# Changes to a nanobody on a helical surface of FlgN

The most distinctive feature of this site is an acidic one: an aspartate on a helical stretch of the target, set among oily and polar neighbours and facing the binder. The target is FlgN from Alteromonadaceae, a flagellar biosynthesis protein; the sequence may be one domain of it. The binder is a nanobody. Both the structures and the outcomes below were computed, not measured: a model scored each predicted interface, and whether any of these designs binds is unknown.

Target sequence: MSELIKAIKIQFDHLENLIQALDAELHLISTRDAEALINLLKNKEELLTNIQQQDDAISQVFNATSEQERTSDEVTALFEQAKKLVSECEYRTKINQTAVEQGQLRLEHLRTLLLESRAKESMTYDKSGKARGGKSGRGISA

Starting binder sequence: DVQLQESGGGLVQAGGSLRLSCAASGSLSSFLYVGWWRQAPGKEREFVARILLFEFIKLADSVKGRFTISIDSAENTLALQMNRLKPEDTAVYYCFATLAKPYWGQGTQVTVSS

Co-folded model of the target and the binder:
Amino acid sequence: MSELIKAIKIQFDHLENLIQALDAELHLISTRDAEALINLLKNKEELLTNIQQQDDAISQVFNATSEQERTSDEVTALFEQAKKLVSECEYRTKINQTAVEQGQLRLEHLRTLLLESRAKESMTYDKSGKARGGKSGRGISA
Amino acid sequence: DVQLQESGGGLVQAGGSLRLSCAASGSLSSFLYVGWWRQAPGKEREFVARILLFEFIKLADSVKGRFTISIDSAENTLALQMNRLKPEDTAVYYCFATLAKPYWGQGTQVTVSS
Repeated sequence: MSELIKAIKIQFDHLENLIQALDAELHLISTRDAEALINLLKNKEELLTNIQQQDDAISQVFNATSEQERTSDEVTALFEQAKKLVSECEYRTKINQTAVEQGQLRLEHLRTLLLESRAKESMTYDKSGKARGGKSGRGISA
Repeated sequence: DVQLQESGGGLVQAGGSLRLSCAASGSLSSFLYVGWWRQAPGKEREFVARILLFEFIKLADSVKGRFTISIDSAENTLALQMNRLKPEDTAVYYCFATLAKPYWGQGTQVTVSS
């Protein structure tokens, strides 16, 4: 197996592991398991570092590889597969970012409702119940 | 192969802003990371910013807080918003994109006057 093909296949393993990590990340964002999410993000950072380093390694091997091999049907197919795996990672990354933003917005909305409820209790203590009708019963849902 | 074309460079006073754009002939989603490097007269090309996998941003320390890098997927363009520009930011700015094989744009001149 050529050094170029070996280097590309190592990157496939990294990208597939990242896809698995991104799928797990989405689940943890949905369940709001903060401790598990922090641990997964550390693993994801290591994967991203490895992926960038492996890209540099492939580039060096590519430049040292014969023109015939670099343009072969096998190498061309592997690069097309690499492009697909990268696109899969980018797609999942965008989905996860959207999920974080929506989760952050829902948490902030809930936090606002809870603070308004506590302010009503404090106002009852301080002056009187100028009730704020902003404590509507918005449920927390995933 | 992929062709990258920068635009948006020019002359601006210190403290001003510029927005650089890079159009690609191929989909930017086909690359592992995309970004910007710059080269001042008489100096080596230096890193400015990049986006890995459309999300993971790295900026050079000298531009953090002043520059913002982004991708417009609908327009297939990479952008660099440059605020609070300093004379030290004067350089030719190069777009780049890579998946093992790097591609570089021709560069766009940014000149920041005192």

Residues are numbered sequentially along each chain. The aspartate is the target's D55. In the starting interface, binder L32 (CDR1) packed on target I51 and D55, and the backbone of binder A100 (CDR3) hydrogen-bonded to target D55 and S59. From CDR2, binder L52 and F56 covered target L48, while L53 and F54 lay against target E90. Each design below was compared with the running best at that point.

## L28→P/R50→N/L53→Y

This design changed L28 in CDR1 and R50 and L53 in CDR2, and its predicted affinity fell sharply. Before the changes, L28 made only slight contact with target E90, R50 hydrogen-bonded to target Q52, and L53 packed on target C89 and E90. The model found no credible placement for the variant, so its new contacts cannot be read. Losing the longer, charged R50 side chain may have contributed, but the three changes were not separated. The starting design remained the running best.

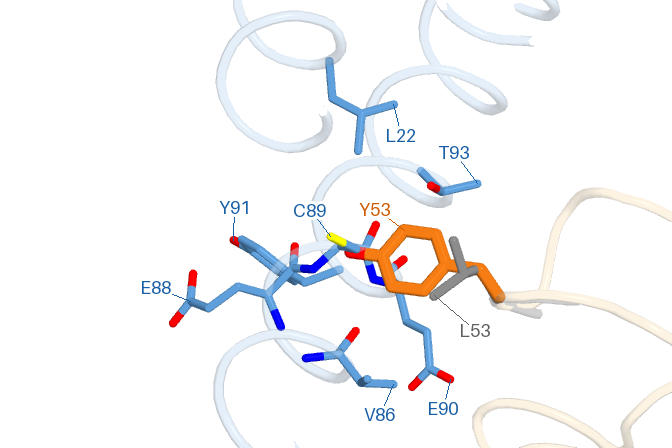
Close-up of L53→Y laid onto the earlier design's pose, with the old side chain gray, the new one orange and target residues, including V86, C89 and E90, blue. In every panel, a dashed line is a polar contact in that particular model; the discussion ignores those that don't recur across predictions.

## S30→N/L32→D/F54→W

With S30 and L32 changed in CDR1 and F54 in CDR2, the design was predicted to bind far worse. S30 had packed on target K83, L32 on target I51 and D55, and F54 on target E90. Again the model settled on no reliable pose. L32→D is a plausible contributor, since it replaced an oily side chain with a negative one beside the negative D55, though the shared result cannot be assigned to it. The running best was unchanged.

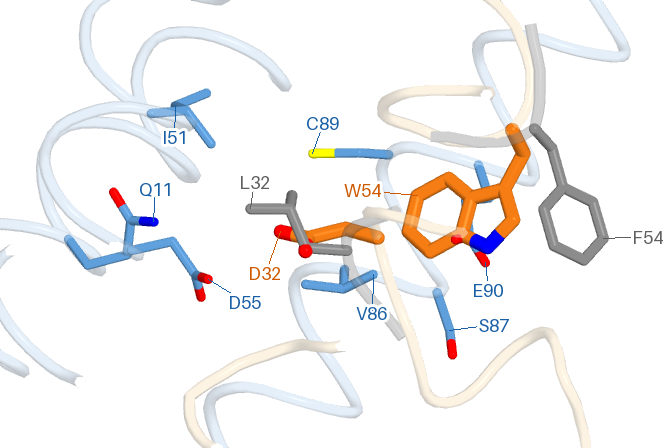
Close-up of L32→D and F54→W laid onto the earlier design's pose, with target I51, D55, C89 and E90 among the residues drawn.

## L52→M

This single CDR2 change was superior by the score. L52 had packed on target L48 alone; M52 reached L48, I51 and Q52. The hydrogen bond from binder R50 to target Q52 disappeared from the model, yet the predicted gain outweighed it. A likely reason is that methionine, longer than leucine but still nonpolar, covered more of this mostly oily patch. M52 was carried forward in the new running best.

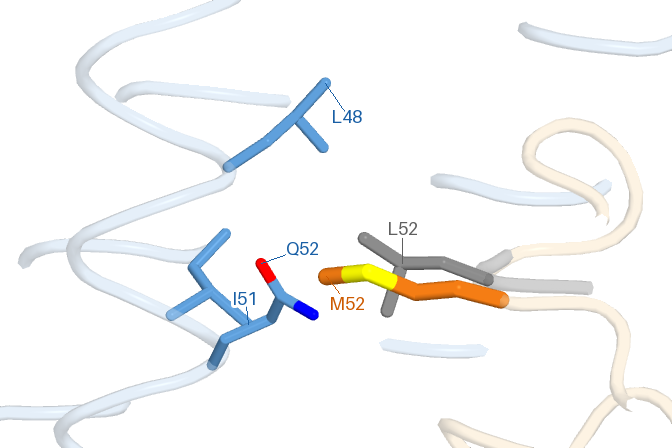
Close-up of L52→M beside target L48, I51 and Q52.

## E55→V

Replacing E55 in CDR2 gave a design expected to be a weaker binder. E55 had formed a salt bridge with target K44 and packed on target T93; V55 kept only the T93 contact. Elsewhere, R50 regained its hydrogen bond to target Q52, L53 packed on C89 and F56 packed on T93, but these did not make up the difference. The lost charge pairing with K44 probably explains the decline. E55 stayed.

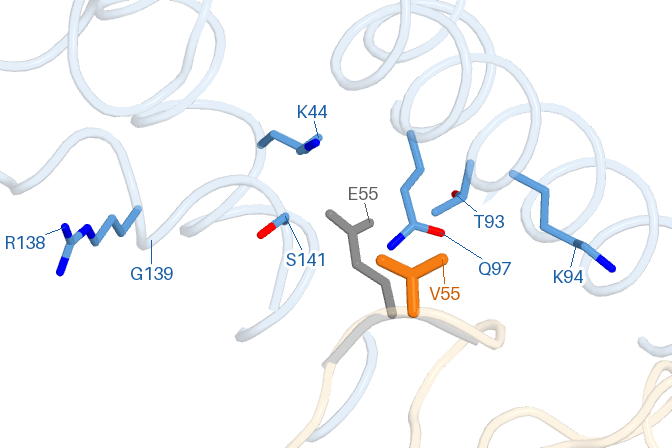
Close-up of E55→V, with target K44, T93 and Q97 among the residues drawn.

## S30→D/Y33→R/A100→G

This design combined two CDR1 changes with one in CDR3, and its predicted affinity rose. D30 packed on target K83, as S30 had. Y33 had hydrogen-bonded to target Q52; R33 packed on Q52 and formed salt bridges with target D55 and D56. G100 gave up A100's packing on target I58 and F79 but kept backbone hydrogen bonds to D55 and S59. Binder R50 and T98 also gained hydrogen bonds, to Q52 and D55 respectively. Opposite charges at R33 offer a natural explanation, although the three changes were tested only together. All three entered the new running best.

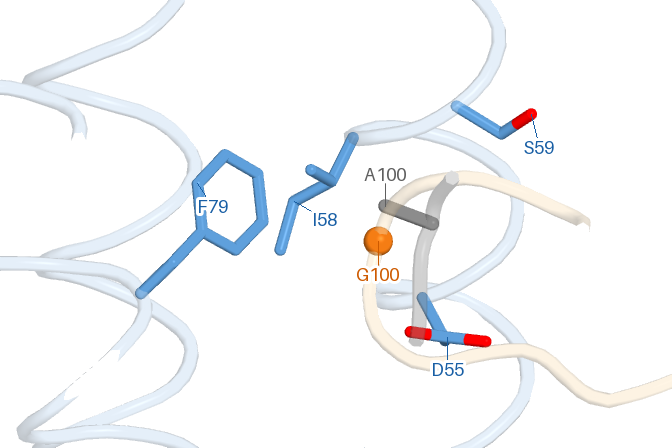
Close-up of A100→G near target D55, I58, S59 and F79.

## L99→F

Enlarging L99 in CDR3 was predicted to make binding worse. Both L99 and F99 packed on target A82, K83 and V86, so the direct contacts looked alike. The pose shifted, however, and the hydrogen bonds from the S29 backbone to target S87 and from T98 to target D55 were lost. The bulkier aromatic ring may have fitted less easily here. L99 was retained.

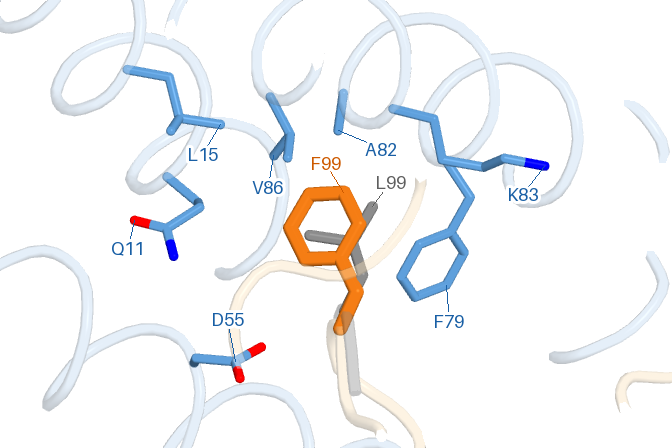
Close-up of L99→F, with target A82, K83 and V86 among the residues drawn.

## S29→Q

For this CDR1 change, predicted affinity was essentially unchanged. The backbone of S29 had hydrogen-bonded to target S87; Q29 lost that bond and only grazed V86, S87 and E90. The model evidently gave the bond little net weight in this setting, and the longer polar side chain brought no visible compensation beyond those light touches. S29 remained in the running best.

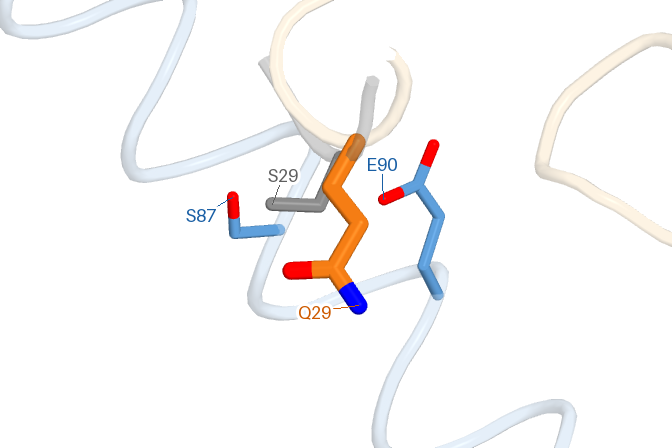
Close-up of S29→Q near target S87 and E90.

## R33→Q/G100→H

Changing R33 in CDR1 together with G100 in CDR3 was inferior by the score, and by a wide margin. R33's packing on target Q52 and salt bridges with D55 and D56 gave way to faint contact from Q33 with the same residues. H100 kept a backbone hydrogen bond to D55 and packed on I58 and F79, but lost the one to S59. The pose also moved, and M52 no longer packed on I51. Loss of R33's charge is a reasonable partial explanation; the share due to H100 is unresolved. Neither change was kept.

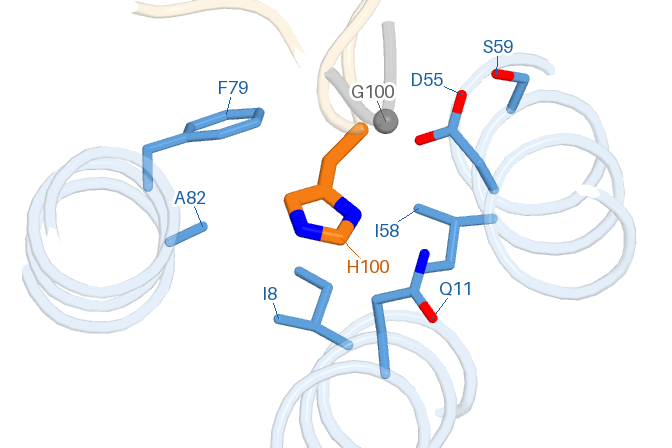
Close-up of G100→H, with target D55, I58, S59 and F79 among the residues drawn.

## L53→W

This CDR2 change produced a design predicted to bind worse. L53 had packed on target C89 and E90, whereas W53 spread over L15, L18, L48, V86, C89 and E90. More contact did not mean a better score: the pose shifted and M52 lost its packing on I51. Tryptophan's size may have disturbed its neighbours. L53 was retained.

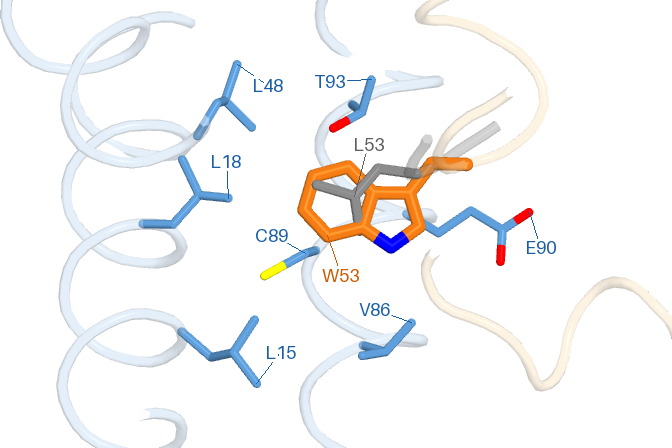
Close-up of L53→W, with target L15, L18, L48, V86, C89 and E90 among the residues drawn.

## R33→Y/R50→S/M52→D

One CDR1 and two CDR2 changes were combined here, and predicted affinity was lower. Y33 packed on target Q52 and hydrogen-bonded to D55, but the salt bridges of R33 were gone. S50 merely brushed Q52, where R50 had formed a hydrogen bond. D52 packed on L48 alone, without M52's contacts to I51 and Q52. The binder also adopted a different pose. The design removed two positive charges and added a negative one near an acidic site, which probably counted against it, but no one change can be singled out. The running best stood.

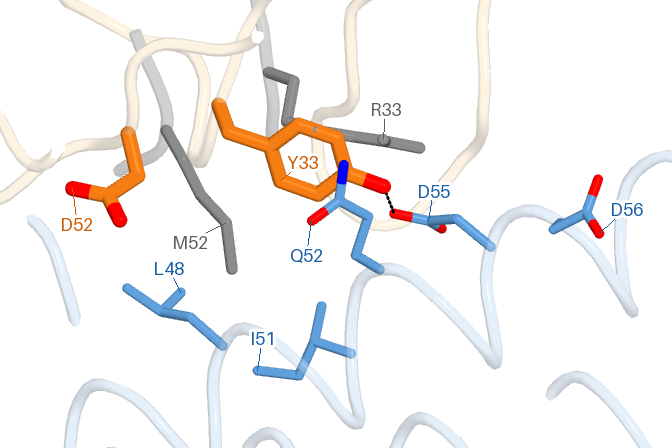
Close-up of R33→Y and M52→D near target L48, I51, Q52, D55 and D56.

## S29→T/G100→E

With S29 changed in CDR1 and G100 in CDR3, the design was expected to be a weaker binder. T29 preserved the backbone hydrogen bond to target S87. E100 preserved those to D55 and S59 and added packing on I8, I58 and F79. The contacts alone therefore do not explain the decline. One possible cause is the negative charge of E100 close to D55, though the pair was not separated. Both original residues stayed.

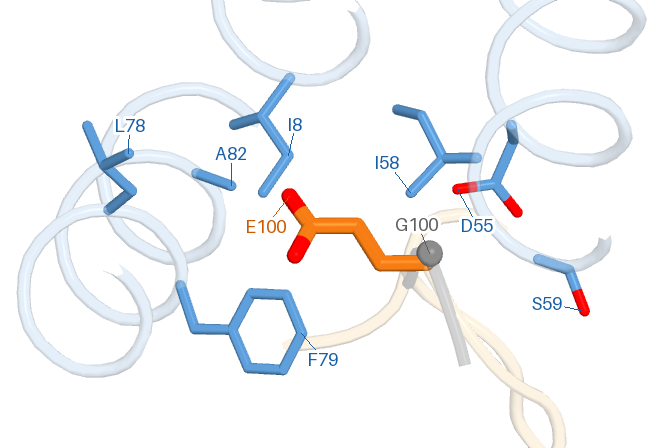
Close-up of G100→E, with target I8, D55, I58, S59 and F79 among the residues drawn.

## K58→R

This change near the end of CDR2 left predicted affinity about level. K58 had packed on target A142, near the chain's end; R58 instead made slight contact with Q52. Both side chains are long and positively charged, which fits the lack of a clear effect. K58 was kept.

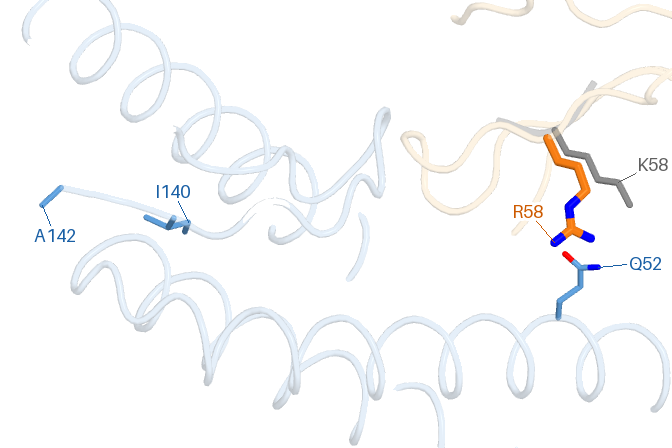
Close-up of K58→R near target Q52, I140 and A142.

## M52→K

At the CDR2 position already changed from leucine, lysine made predicted affinity drop heavily. M52 had packed on target L48, I51 and Q52; K52 packed on and hydrogen-bonded to Q52 but left the two oily residues. As the pose shifted, L32, L99 and K101 gained packing, while the hydrogen bonds from the S29 backbone to S87 and from R50 to Q52 were lost, as was L53's contact with E90. A charged side chain probably suited the L48 and I51 patch poorly. M52 remained.

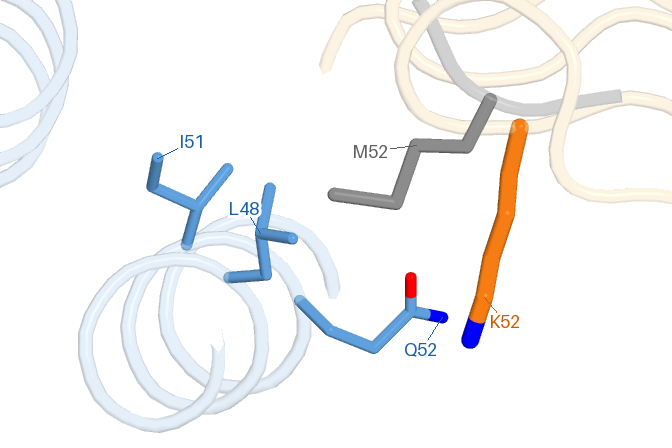
Close-up of M52→K beside target L48, I51 and Q52.

## R33→K/E55→S

This pairing of a CDR1 and a CDR2 change scored about the same as the running best. K33 preserved the salt bridges to target D55 and D56 and still packed on Q52. S55 exchanged E55's packing on T93 for a hydrogen bond to Q97. The pose shifted, with M52 losing I51 and L99 losing V86. Keeping a positive charge at position 33 may have helped hold the score level. The running best did not change.

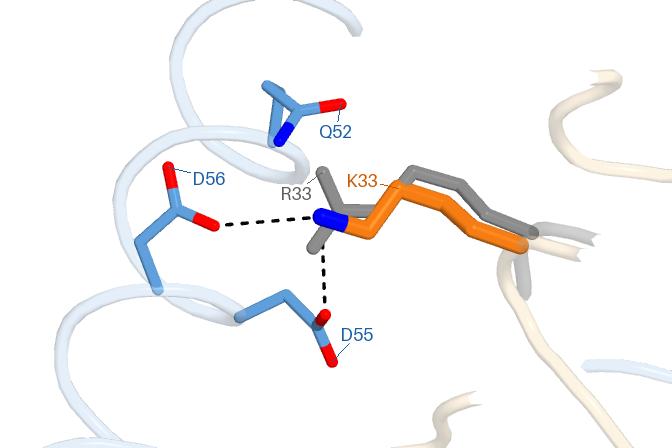
Close-up of R33→K near target Q52, D55 and D56.

## I57→L

Swapping I57 in CDR2 for leucine brought no meaningful change in predicted affinity. I57 had only grazed target G137, while L57 packed on A142. The two side chains are similar in size and equally oily, so a neutral result is unsurprising. I57 stayed.

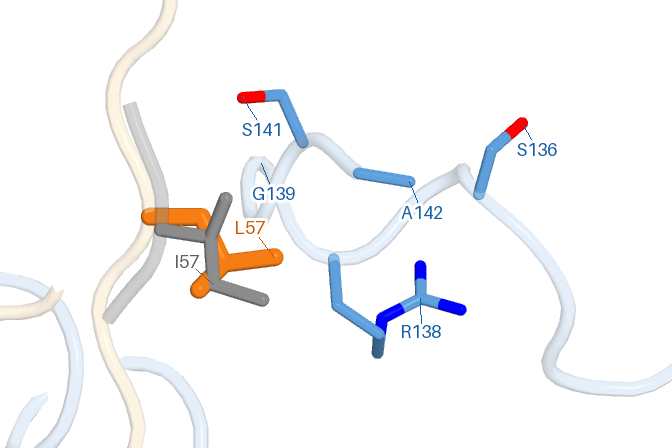
Close-up of I57→L, with target G139, S141 and A142 among the residues drawn.

## L53→F

At the CDR2 position where tryptophan had been tried, phenylalanine was predicted to bind about as well as leucine. F53 packed on target L15, L18, L48, I51 and V86 as well as the original C89 and E90. That broader contact brought no clear gain, and the contacts do not show why. Unlike the tryptophan design, this one showed no recorded pose shift. L53 was retained.

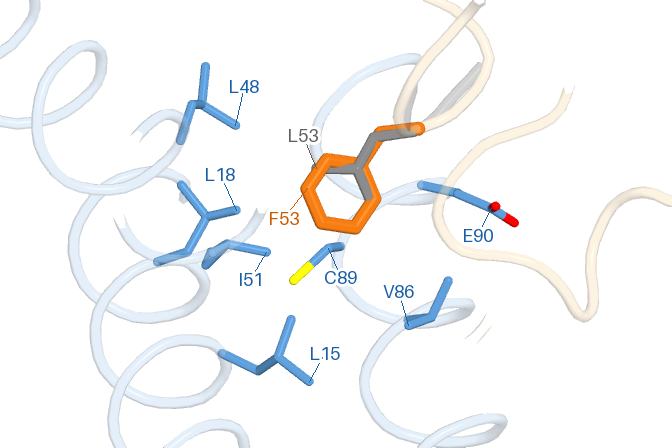
Close-up of L53→F, with target L15, L18, L48, V86, C89 and E90 among the residues drawn.

## F54→T/K101→P

This design changed F54 in CDR2 and K101 in CDR3, and it was superior by the score. T54 still packed on target E90, while P101 kept K101's contact with F62 and added F79. The pose shifted: R33 gained packing on D55 and L53 on V86, but the S29 backbone lost its bond to S87, L99 lost V86, and the G100 backbone lost its bond to S59. Nonpolar proline may suit the two phenylalanines better than charged lysine, though the contribution of T54 was not isolated. Both changes were carried forward.

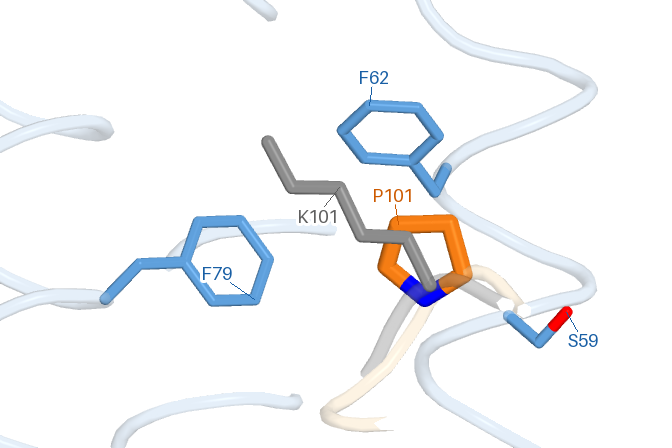
Close-up of K101→P near target S59, F62 and F79.

## The overall best design

The F54→T/K101→P design was the overall best, with predicted affinity far higher than that of the start. It carries D30, R33, M52, T54, G100 and P101, and its predicted interface is confident.

Final binder sequence: DVQLQESGGGLVQAGGSLRLSCAASGSLSDFLRVGWWRQAPGKEREFVARIMLTEFIKLADSVKGRFTISIDSAENTLALQMNRLKPEDTAVYYCFATLGPPYWGQGTQVTVSS

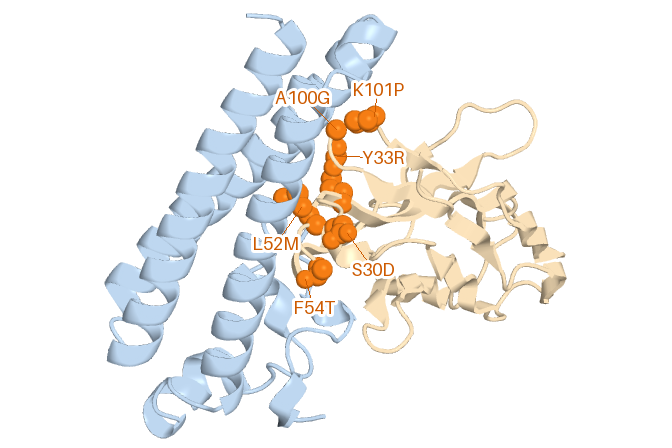
The whole final complex, with the target pale blue, the binder pale orange and the side chains that differ from the start shown as orange spheres.

## What this target wants from a binder

The predictions favor a positive side chain at position 33, facing target D55 and D56. Arginine arrived in an improved design and lysine held level in a pair; designs with glutamine or tyrosine there fell behind, always alongside other changes. R50, which hydrogen-bonds to Q52, is worth keeping, although its replacements were never tested alone.

Position 52 calls for a long, nonpolar side chain over target L48 and its neighbours. Methionine improved on leucine and lysine was much worse, both as single changes. At position 53, leucine or phenylalanine served equally well, but tryptophan did not. At position 99, leucine was preferred to phenylalanine.

In CDR3, glycine at position 100 is the cautious choice: histidine and glutamate appeared only in weaker-scoring combinations. Proline at 101, against F62 and F79, is promising but was tested only with T54. E55 was better than valine while it paired with K44, yet serine was tolerated later, alongside K33. Positions 57 and 58 accepted close relatives with little effect.

The main things to avoid are added negative charge near D55, charge over the L48 and I51 patch, and bulk that shifts the pose. Extra contact by itself did not reliably raise predicted affinity.